# Side-chain swaps in a nanobody against a Stutzerimonas STAS domain

A small folded domain poses a problem of mixed chemistry. Nonpolar side chains lie among charged groups and exposed backbone, so a binder must cover the former without stripping water from the latter and leaving them unpaired. The target here was a STAS domain-containing protein from Stutzerimonas, possibly one domain of it, and the binder was a nanobody.

Target sequence: MSEVNKRTCVPLEGPLTIYTAADSKAALLPLIQPELELEFDLTLVDEVDCAGLQLLILAGREAKRLGGQLILTHHSPAVIAALELSGLGSVLGNPSANGQLAGEAS

Starting nanobody: EVQLVESGGGLVQAGGSLRLSCVASGIGASLNVMAWYRQPPGNERDWVATIYRKIIKYADSVKGRFTVSRDNAKNTLYLQMNSLEPEDTATYYCWDVTRNIWGQGTLVTVSS

Structure prediction before any mutation:
Amino acid sequence: MSEVNKRTCVPLEGPLTIYTAADSKAALLPLIQPELELEFDLTLVDEVDCAGLQLLILAGREAKRLGGQLILTHHSPAVIAALELSGLGSVLGNPSANGQLAGEAS
Amino acid sequence: EVQLVESGGGLVQAGGSLRLSCVASGIGASLNVMAWYRQPPGNERDWVATIYRKIIKYADSVKGRFTVSRDNAKNTLYLQMNSLEPEDTATYYCWDVTRNIWGQGTLVTVSS
């Protein structure tokens, strides 16, 4: 089976924080499949802290390990602010471009 | 083991509508992240839509014409296809993204 067009966009919503991290990990990490281009649409992510950012980094690393890619798009104001506070903008995505930075999450 | 079975495909004239179903069955069957894909004759599978919780994202080519819904009590995912055109002709697959399980597909043919 050809995997050239195997790209799935998953719209995330709600907080990605220390308080939701276990549930978010359980829901999101199984979505990472071999050779899958997985897009997380961040439009509706209304709160994020360092734990949330670390989960996104983990997801990106796992996607790369399995020969796929995690793509983050439509960074919400909450995500942009968290990236600025943490200094992780270069790792998780540049909001000014259609952020194709999943391969840099390490 | 969980299995996915699509149904509802068939021949329809351009401008018409069809509703596809995808039933998940087996021990532990439940819907989490689900997607619809389609494979036009002689081409690769193309993403159509994804549903996660209550949020649905559609490919640009089907926005406004296709609607995804689900009935968790019946473990069934639906694809309502309206305003069909010949370029929508394809075998349609549901995909349990979480379990990486594909259905066997249902053929939709749209005649001009």

All structures and binding changes were computed rather than measured, and reflect how a structure prediction model judged each interface. Residues are numbered sequentially along each chain, not by an antibody scheme. Each variant was built from and compared with the parent, the best design up to that point. The starting nanobody could not be placed on the target with confidence.

## 1. V33I

V33I, in CDR1, was predicted to weaken binding. The swap added one carbon to a branched nonpolar side chain. Neither parent nor variant had a reliable binding mode, so contacts could not explain the difference, and Val33 stayed.

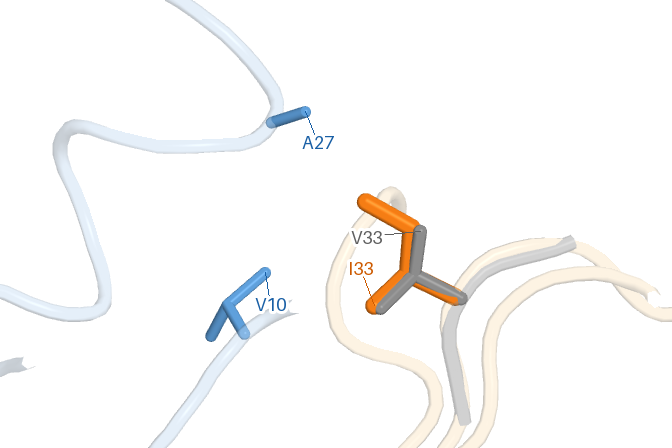
V33I near target Val10 and Ala27, with the old binder laid onto the new pose, the old side chain gray, the new one orange and target residues blue. In every panel, a dashed line is a polar contact in that particular model; the description keeps to bonds found in a majority of the models.

## 2. Y52W

With Y52W in CDR2, the modelled interface deteriorated. Tryptophan offered a larger ring system in place of the phenol, but the placement remained uncertain and gave no structural explanation. The swap was dropped.

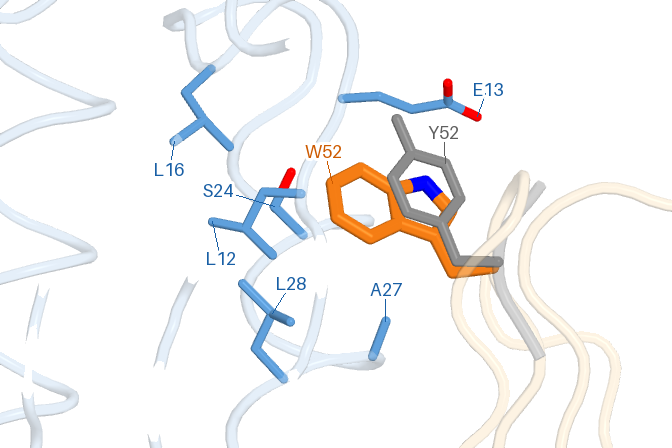
Y52W near target Leu12, Glu13, Ala27 and Leu28, with the old binder laid onto the new pose.

## 3. Y52F, I55P and I56G

Together, the CDR2 swaps Y52F, I55P and I56G were predicted to be deleterious. They removed a hydroxyl, restricted the backbone at one position and loosened it at the next. No dependable pose emerged, their effects could not be separated, and none was kept.

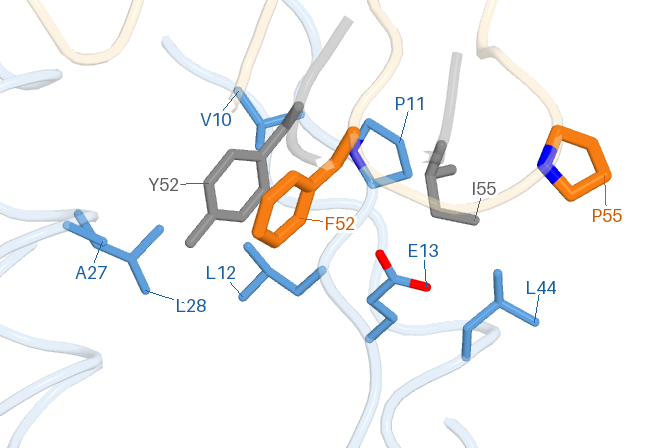
Y52F and I55P with target Val10, Pro11, Leu12, Glu13 and Leu44.

## 4. K57F

The CDR2 variant K57F was predicted to bind worse. An aromatic ring replaced a flexible, positively charged side chain. With the binding mode still unresolved, no particular contact could be blamed, and Lys57 remained.

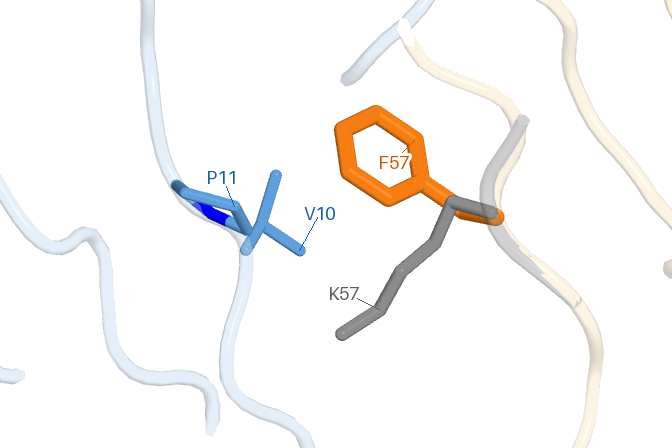
K57F near target Val10 and Pro11, with the old binder laid onto the new pose.

## 5. V97I

V97I, in CDR3, was predicted to strengthen binding greatly. The nanobody now took up a confident pose, in which Ile97 lay against target Leu31 and hydrogen-bonded through its backbone to target Gln33. The extra carbon plausibly let it reach the leucine more fully, although the parent offered no reliable contacts for comparison. This variant became the parent.

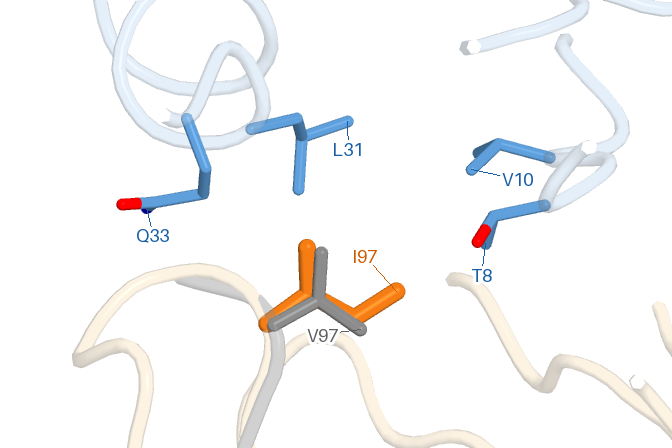
V97I with target Thr8, Val10, Leu31 and Gln33.

## 6. N100H

Predicted binding was weaker with N100H in CDR3. Asn100 had rested against target Gln33. Histidine kept that contact and added hydrogen bonds to Gln33 and the backbone of target Pro30, while binder Val33 and Tyr52 reached target Val10 and Leu28, respectively. These gains did not explain the decline, a reminder that more contacts need not mean a better design. Asn100 was retained.

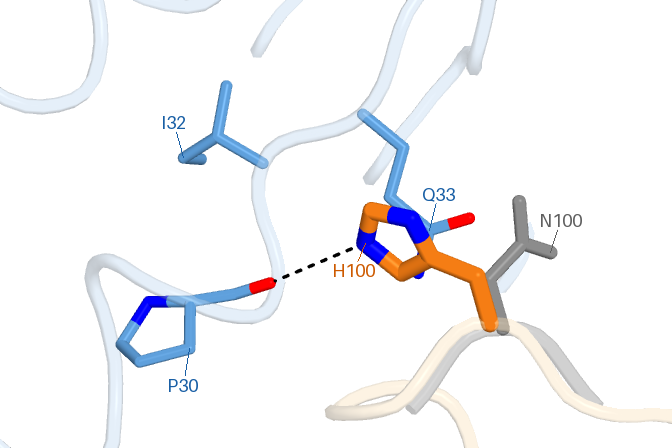
N100H with target Pro30, Ile32 and Gln33.

## 7. I55H

The CDR2 swap I55H was predicted to be neutral. Like isoleucine, histidine touched target Pro11, Glu13 and Leu44, and it also hydrogen-bonded to Glu13. The position evidently tolerated a polar ring, with the new bond perhaps offsetting the cost of shedding water. The parent was unchanged.

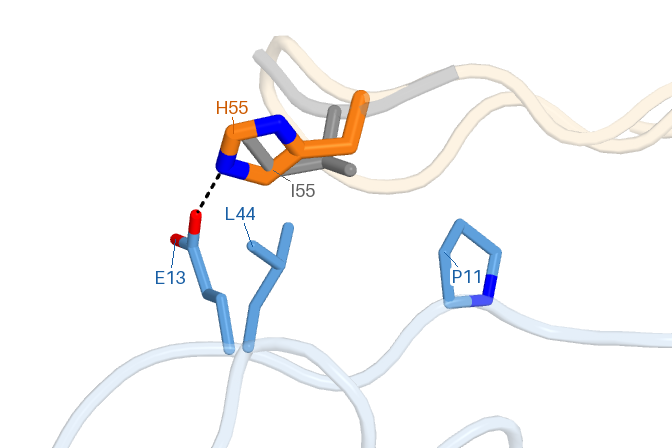
I55H with target Pro11, Glu13 and Leu44.

## 8. T98L

T98L, in CDR3, was predicted to be deleterious. Both side chains met target Pro30 and Leu31, but the hydrogen bond from the backbone of Thr98 to target Gln33 disappeared. The longer leucine may have shifted the loop without finding new nonpolar partners. Thr98 stayed.

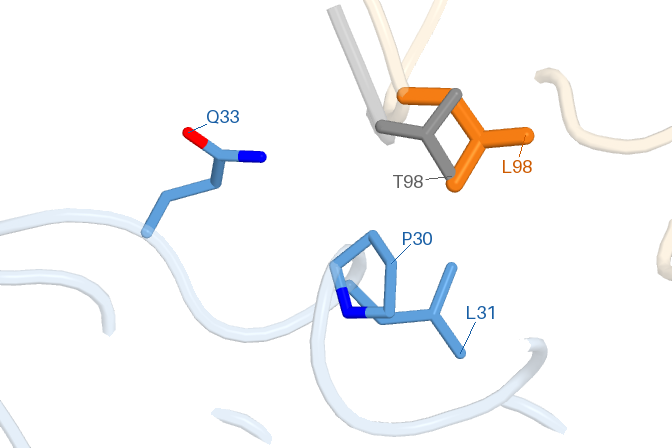
T98L with target Pro30, Leu31 and Gln33.

## 9. K57L

With K57L in CDR2, predicted binding was much weaker. Lys57 had run along target Cys9 and Pro11 and ended in a salt bridge with target Asp41. Leucine could supply hydrocarbon but no charge, and the variant could no longer be placed reliably. This suggested that the ion pair helped to locate CDR2, and the swap was rejected.

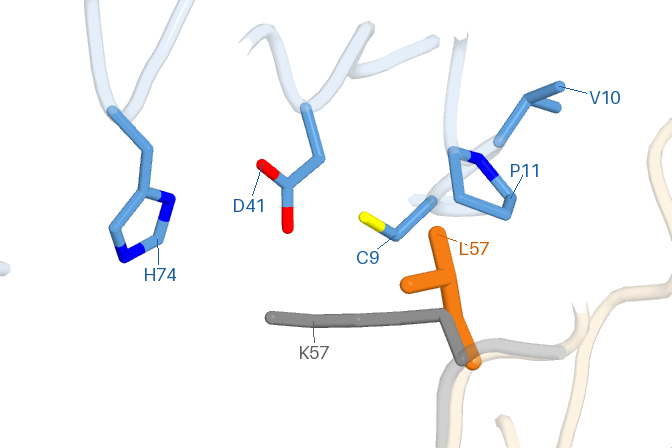
K57L, laid onto the earlier design's pose, with target Cys9, Val10, Pro11 and Asp41.

## 10. I97Y

The CDR3 variant I97Y was predicted to bind far worse. The confident pose, in which Ile97 had engaged target Leu31 and Gln33, was lost. Since valine had also failed to give such a pose, the fit here appeared narrow, with valine perhaps too short and tyrosine too bulky. Ile97 was kept.

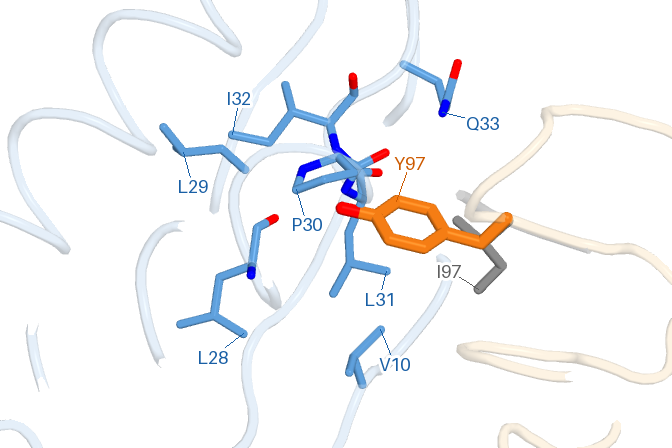
I97Y, laid onto the earlier design's pose, with target Val10, Leu28, Pro30, Leu31 and Gln33.

## 11. T50G, I97E and N100W

Combining T50G in CDR2 with I97E and N100W in CDR3 made the modelled interface deteriorate sharply. Thr50 had hydrogen-bonded to the backbone of target Cys9 and touched Cys9, Val10 and Pro11. The swaps removed that side chain, put a charge where Ile97 had met target Leu31, and added bulk where Asn100 had met target Gln33. Any of these could have cost the variant its defined pose, and all were discarded.

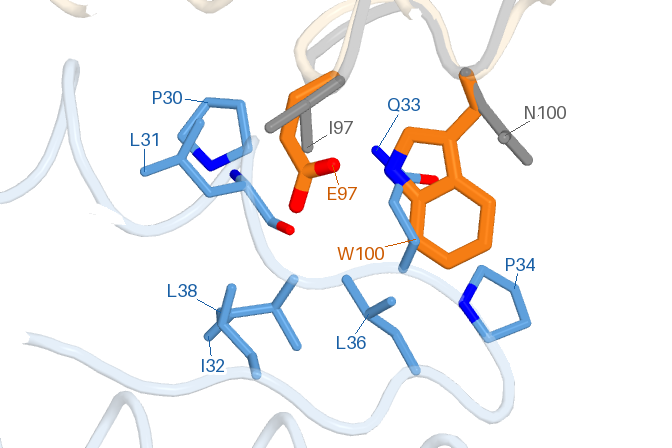
I97E and N100W, laid onto the earlier design's pose, with target Pro30, Leu31, Gln33 and Leu36.

## 12. Y52I, R53F and N100S

Y52I and R53F in CDR2, with N100S in CDR3, were predicted to weaken binding severely. In the parent, Tyr52 had covered target Val10, Pro11, Leu12 and Ala27, Arg53 had grazed target Glu13, and Asn100 had adjoined target Gln33. The variant had no trustworthy placement. Reduced coverage and the loss of a positive charge near Glu13 were possible causes, but neither was isolated. The parent stood.

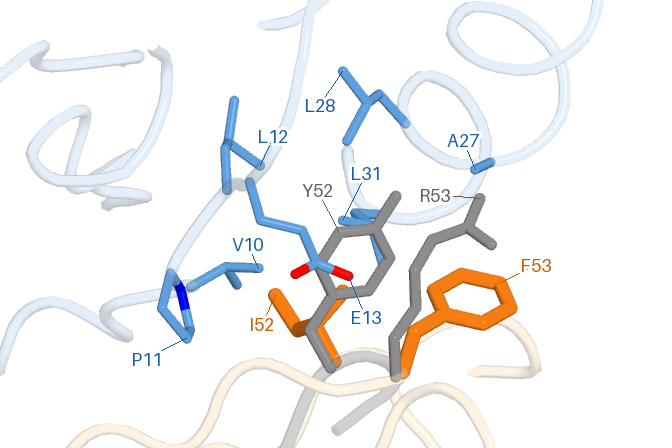
Y52I and R53F, laid onto the earlier design's pose, with target Val10, Pro11, Leu12, Glu13 and Ala27.

## 13. T50K

T50K, in CDR2, was predicted to be strongly deleterious. Threonine had sat close to target Cys9, Val10 and Pro11, bonding to the backbone of Cys9. A long, charged lysine probably could not fit that space or reproduce the bond, and the pose became uncertain. Thr50 remained.

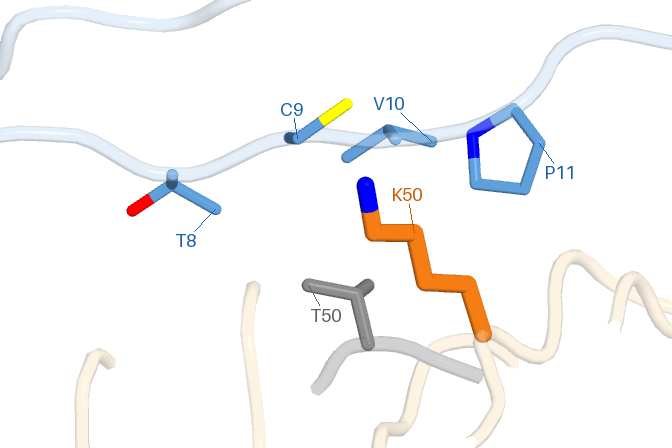
T50K with target Thr8, Cys9, Val10 and Pro11.

## 14. I56D

Predicted binding was far weaker with I56D in CDR2. Both isoleucine and aspartate only brushed target Pro11, although binder Tyr52 lost its contact with that proline. So small a change in contacts hardly accounted for the outcome. Aspartate may have disturbed the loop or been repelled by this acidic part of the target. It was not carried forward.

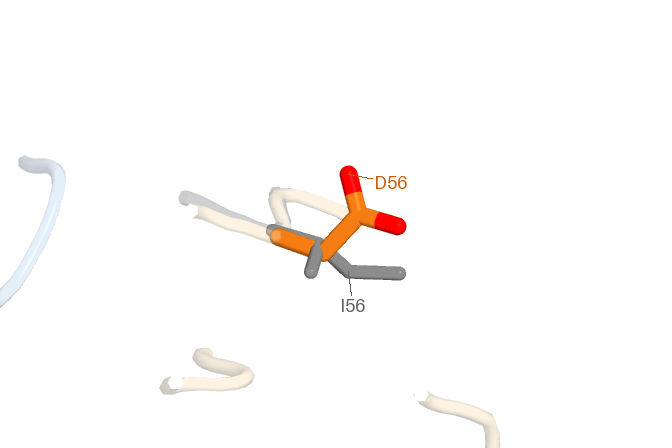
I56D, with no target residue close enough to be drawn.

## 15. I55S

The modelled interface improved with I55S in CDR2. Serine still touched target Pro11 and gave up packing on Glu13 and Leu44, instead hydrogen-bonding to Glu13 through both side chain and backbone. Binder Tyr52 gained contact with target Glu13 and Leu28, while Thr50 lost its packing against target Cys9. The small polar residue may have let the loop settle around the glutamate. This variant became the parent.

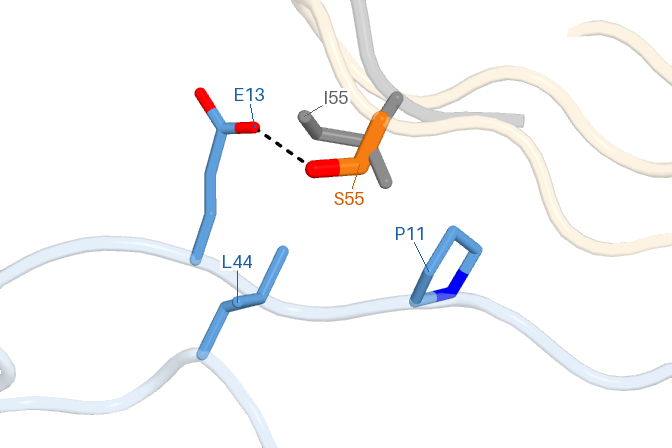
I55S with target Pro11, Glu13 and Leu44.

## 16. V33I, S55F and I56T

The variant carrying V33I in CDR1, with S55F and I56T in CDR2, was predicted to bind much worse. Val33 had contacted target Leu31, Ser55 had bonded to target Glu13, and Ile56 had skimmed target Pro11. No confident placement survived. Phenylalanine lacked the serine hydroxyl, and V33I had already been unfavorable in the starting design, but the responsibility could not be divided. None was adopted.

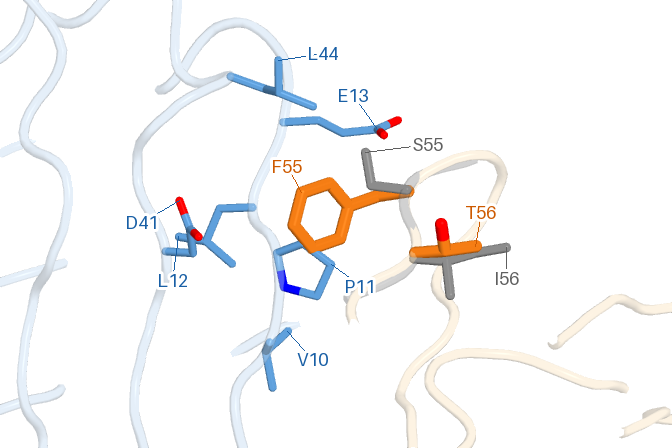
S55F and I56T, laid onto the earlier design's pose, with target Pro11, Glu13, Asp41 and Leu44.

## 17. Y52R, S55L and K57R

The CDR2 swaps Y52R, S55L and K57R were jointly predicted to be beneficial. Arg52 kept tyrosine's contacts with target Val10 and Pro11, relinquished Leu12, Glu13, Ala27 and Leu28, and hydrogen-bonded to the backbone of Pro11. Leu55 traded serine's hydrogen bonds for packing across target Pro11, Glu13 and Leu44. Arg57 preserved lysine's contacts, including the salt bridge to target Asp41.

Elsewhere, binder Arg53 exchanged packing on target Glu13 for a salt bridge, Trp95 reached target Gln33, and Thr50 lost touch with target Pro11. A more positive loop plausibly suited the two acidic residues, but no single swap could take the credit. All three passed into the new parent.

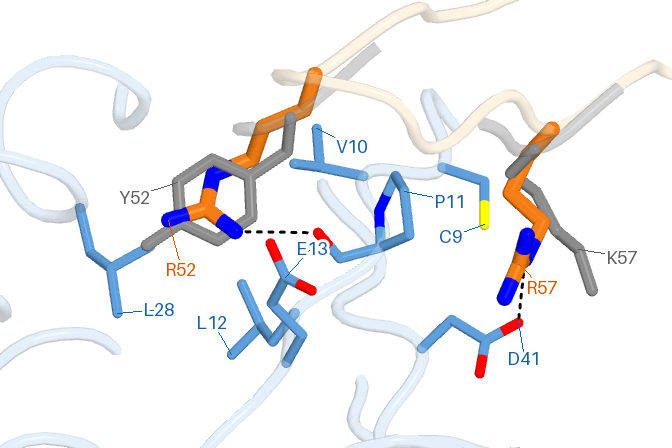
Y52R and K57R with target Cys9, Val10, Pro11, Glu13 and Asp41.

## 18. R52V

R52V, in CDR2, was predicted to weaken binding. Valine still touched target Pro11 but lost the hydrogen bond to its backbone and the contact with Val10. Binder Val33 also parted from target Leu31, although Trp47 gained contact with target Arg7. Arginine's reach and hydrogen bonding therefore seemed useful in this loop, and Arg52 was retained.

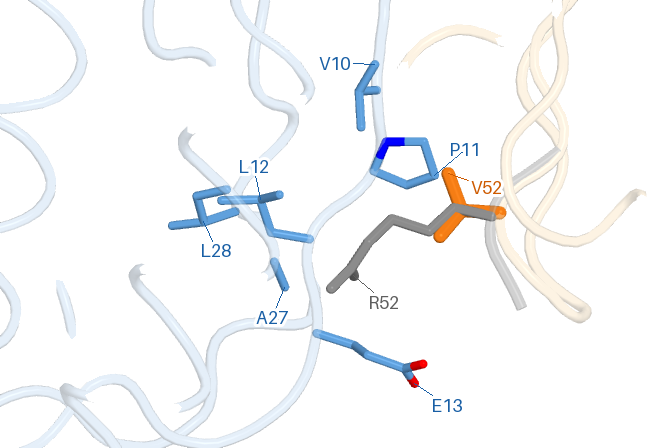
R52V with target Val10, Pro11, Leu12 and Glu13.

## The best design

Variant 17 was the best overall. It differed from the start by Y52R, I55L, K57R and V97I, had a confidently modelled interface, and was predicted to bind far better.

Final nanobody: EVQLVESGGGLVQAGGSLRLSCVASGIGASLNVMAWYRQPPGNERDWVATIRRKLIRYADSVKGRFTVSRDNAKNTLYLQMNSLEPEDTATYYCWDITRNIWGQGTLVTVSS

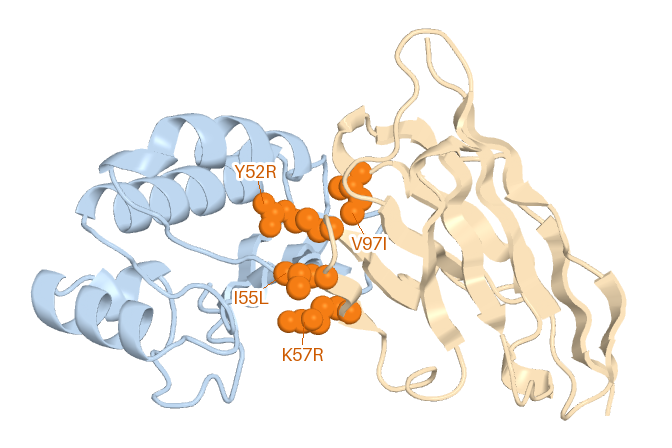
The final complex, with the target pale blue, the binder pale orange and side chains that differ from the start as orange spheres.

## What the predictions favored

Around target Leu31, the predictions favored closely fitted aliphatic side chains: isoleucine at binder position 97, the swap that first gave a confident pose, with Val33 alongside. Nearby, binder Thr98 met target Pro30, Asn100 bonded to target Gln33, and Trp95 lay against target Gln33 and Leu36.

Along the target stretch from Thr8 to Glu13, they favored packing combined with hydrogen bonds. Binder Thr50 and Arg52 bonded to the backbone of target Cys9 and Pro11, respectively, while framework Tyr37 and Trp47, never varied, engaged target Thr8. Long, positively charged side chains suited the acidic residues, with lysine or arginine at binder position 57 for target Asp41 and Arg53 for target Glu13. Binder position 55 was more permissive, accepting serine or histidine that bonded to Glu13, or an aliphatic residue that reached target Leu44.

The predictions disfavored removing the charge at binder position 57, placing aspartate at 56 or lysine at 50, shortening Arg52 to valine, and enlarging Ile97, Thr98 or Asn100 in the ways tried.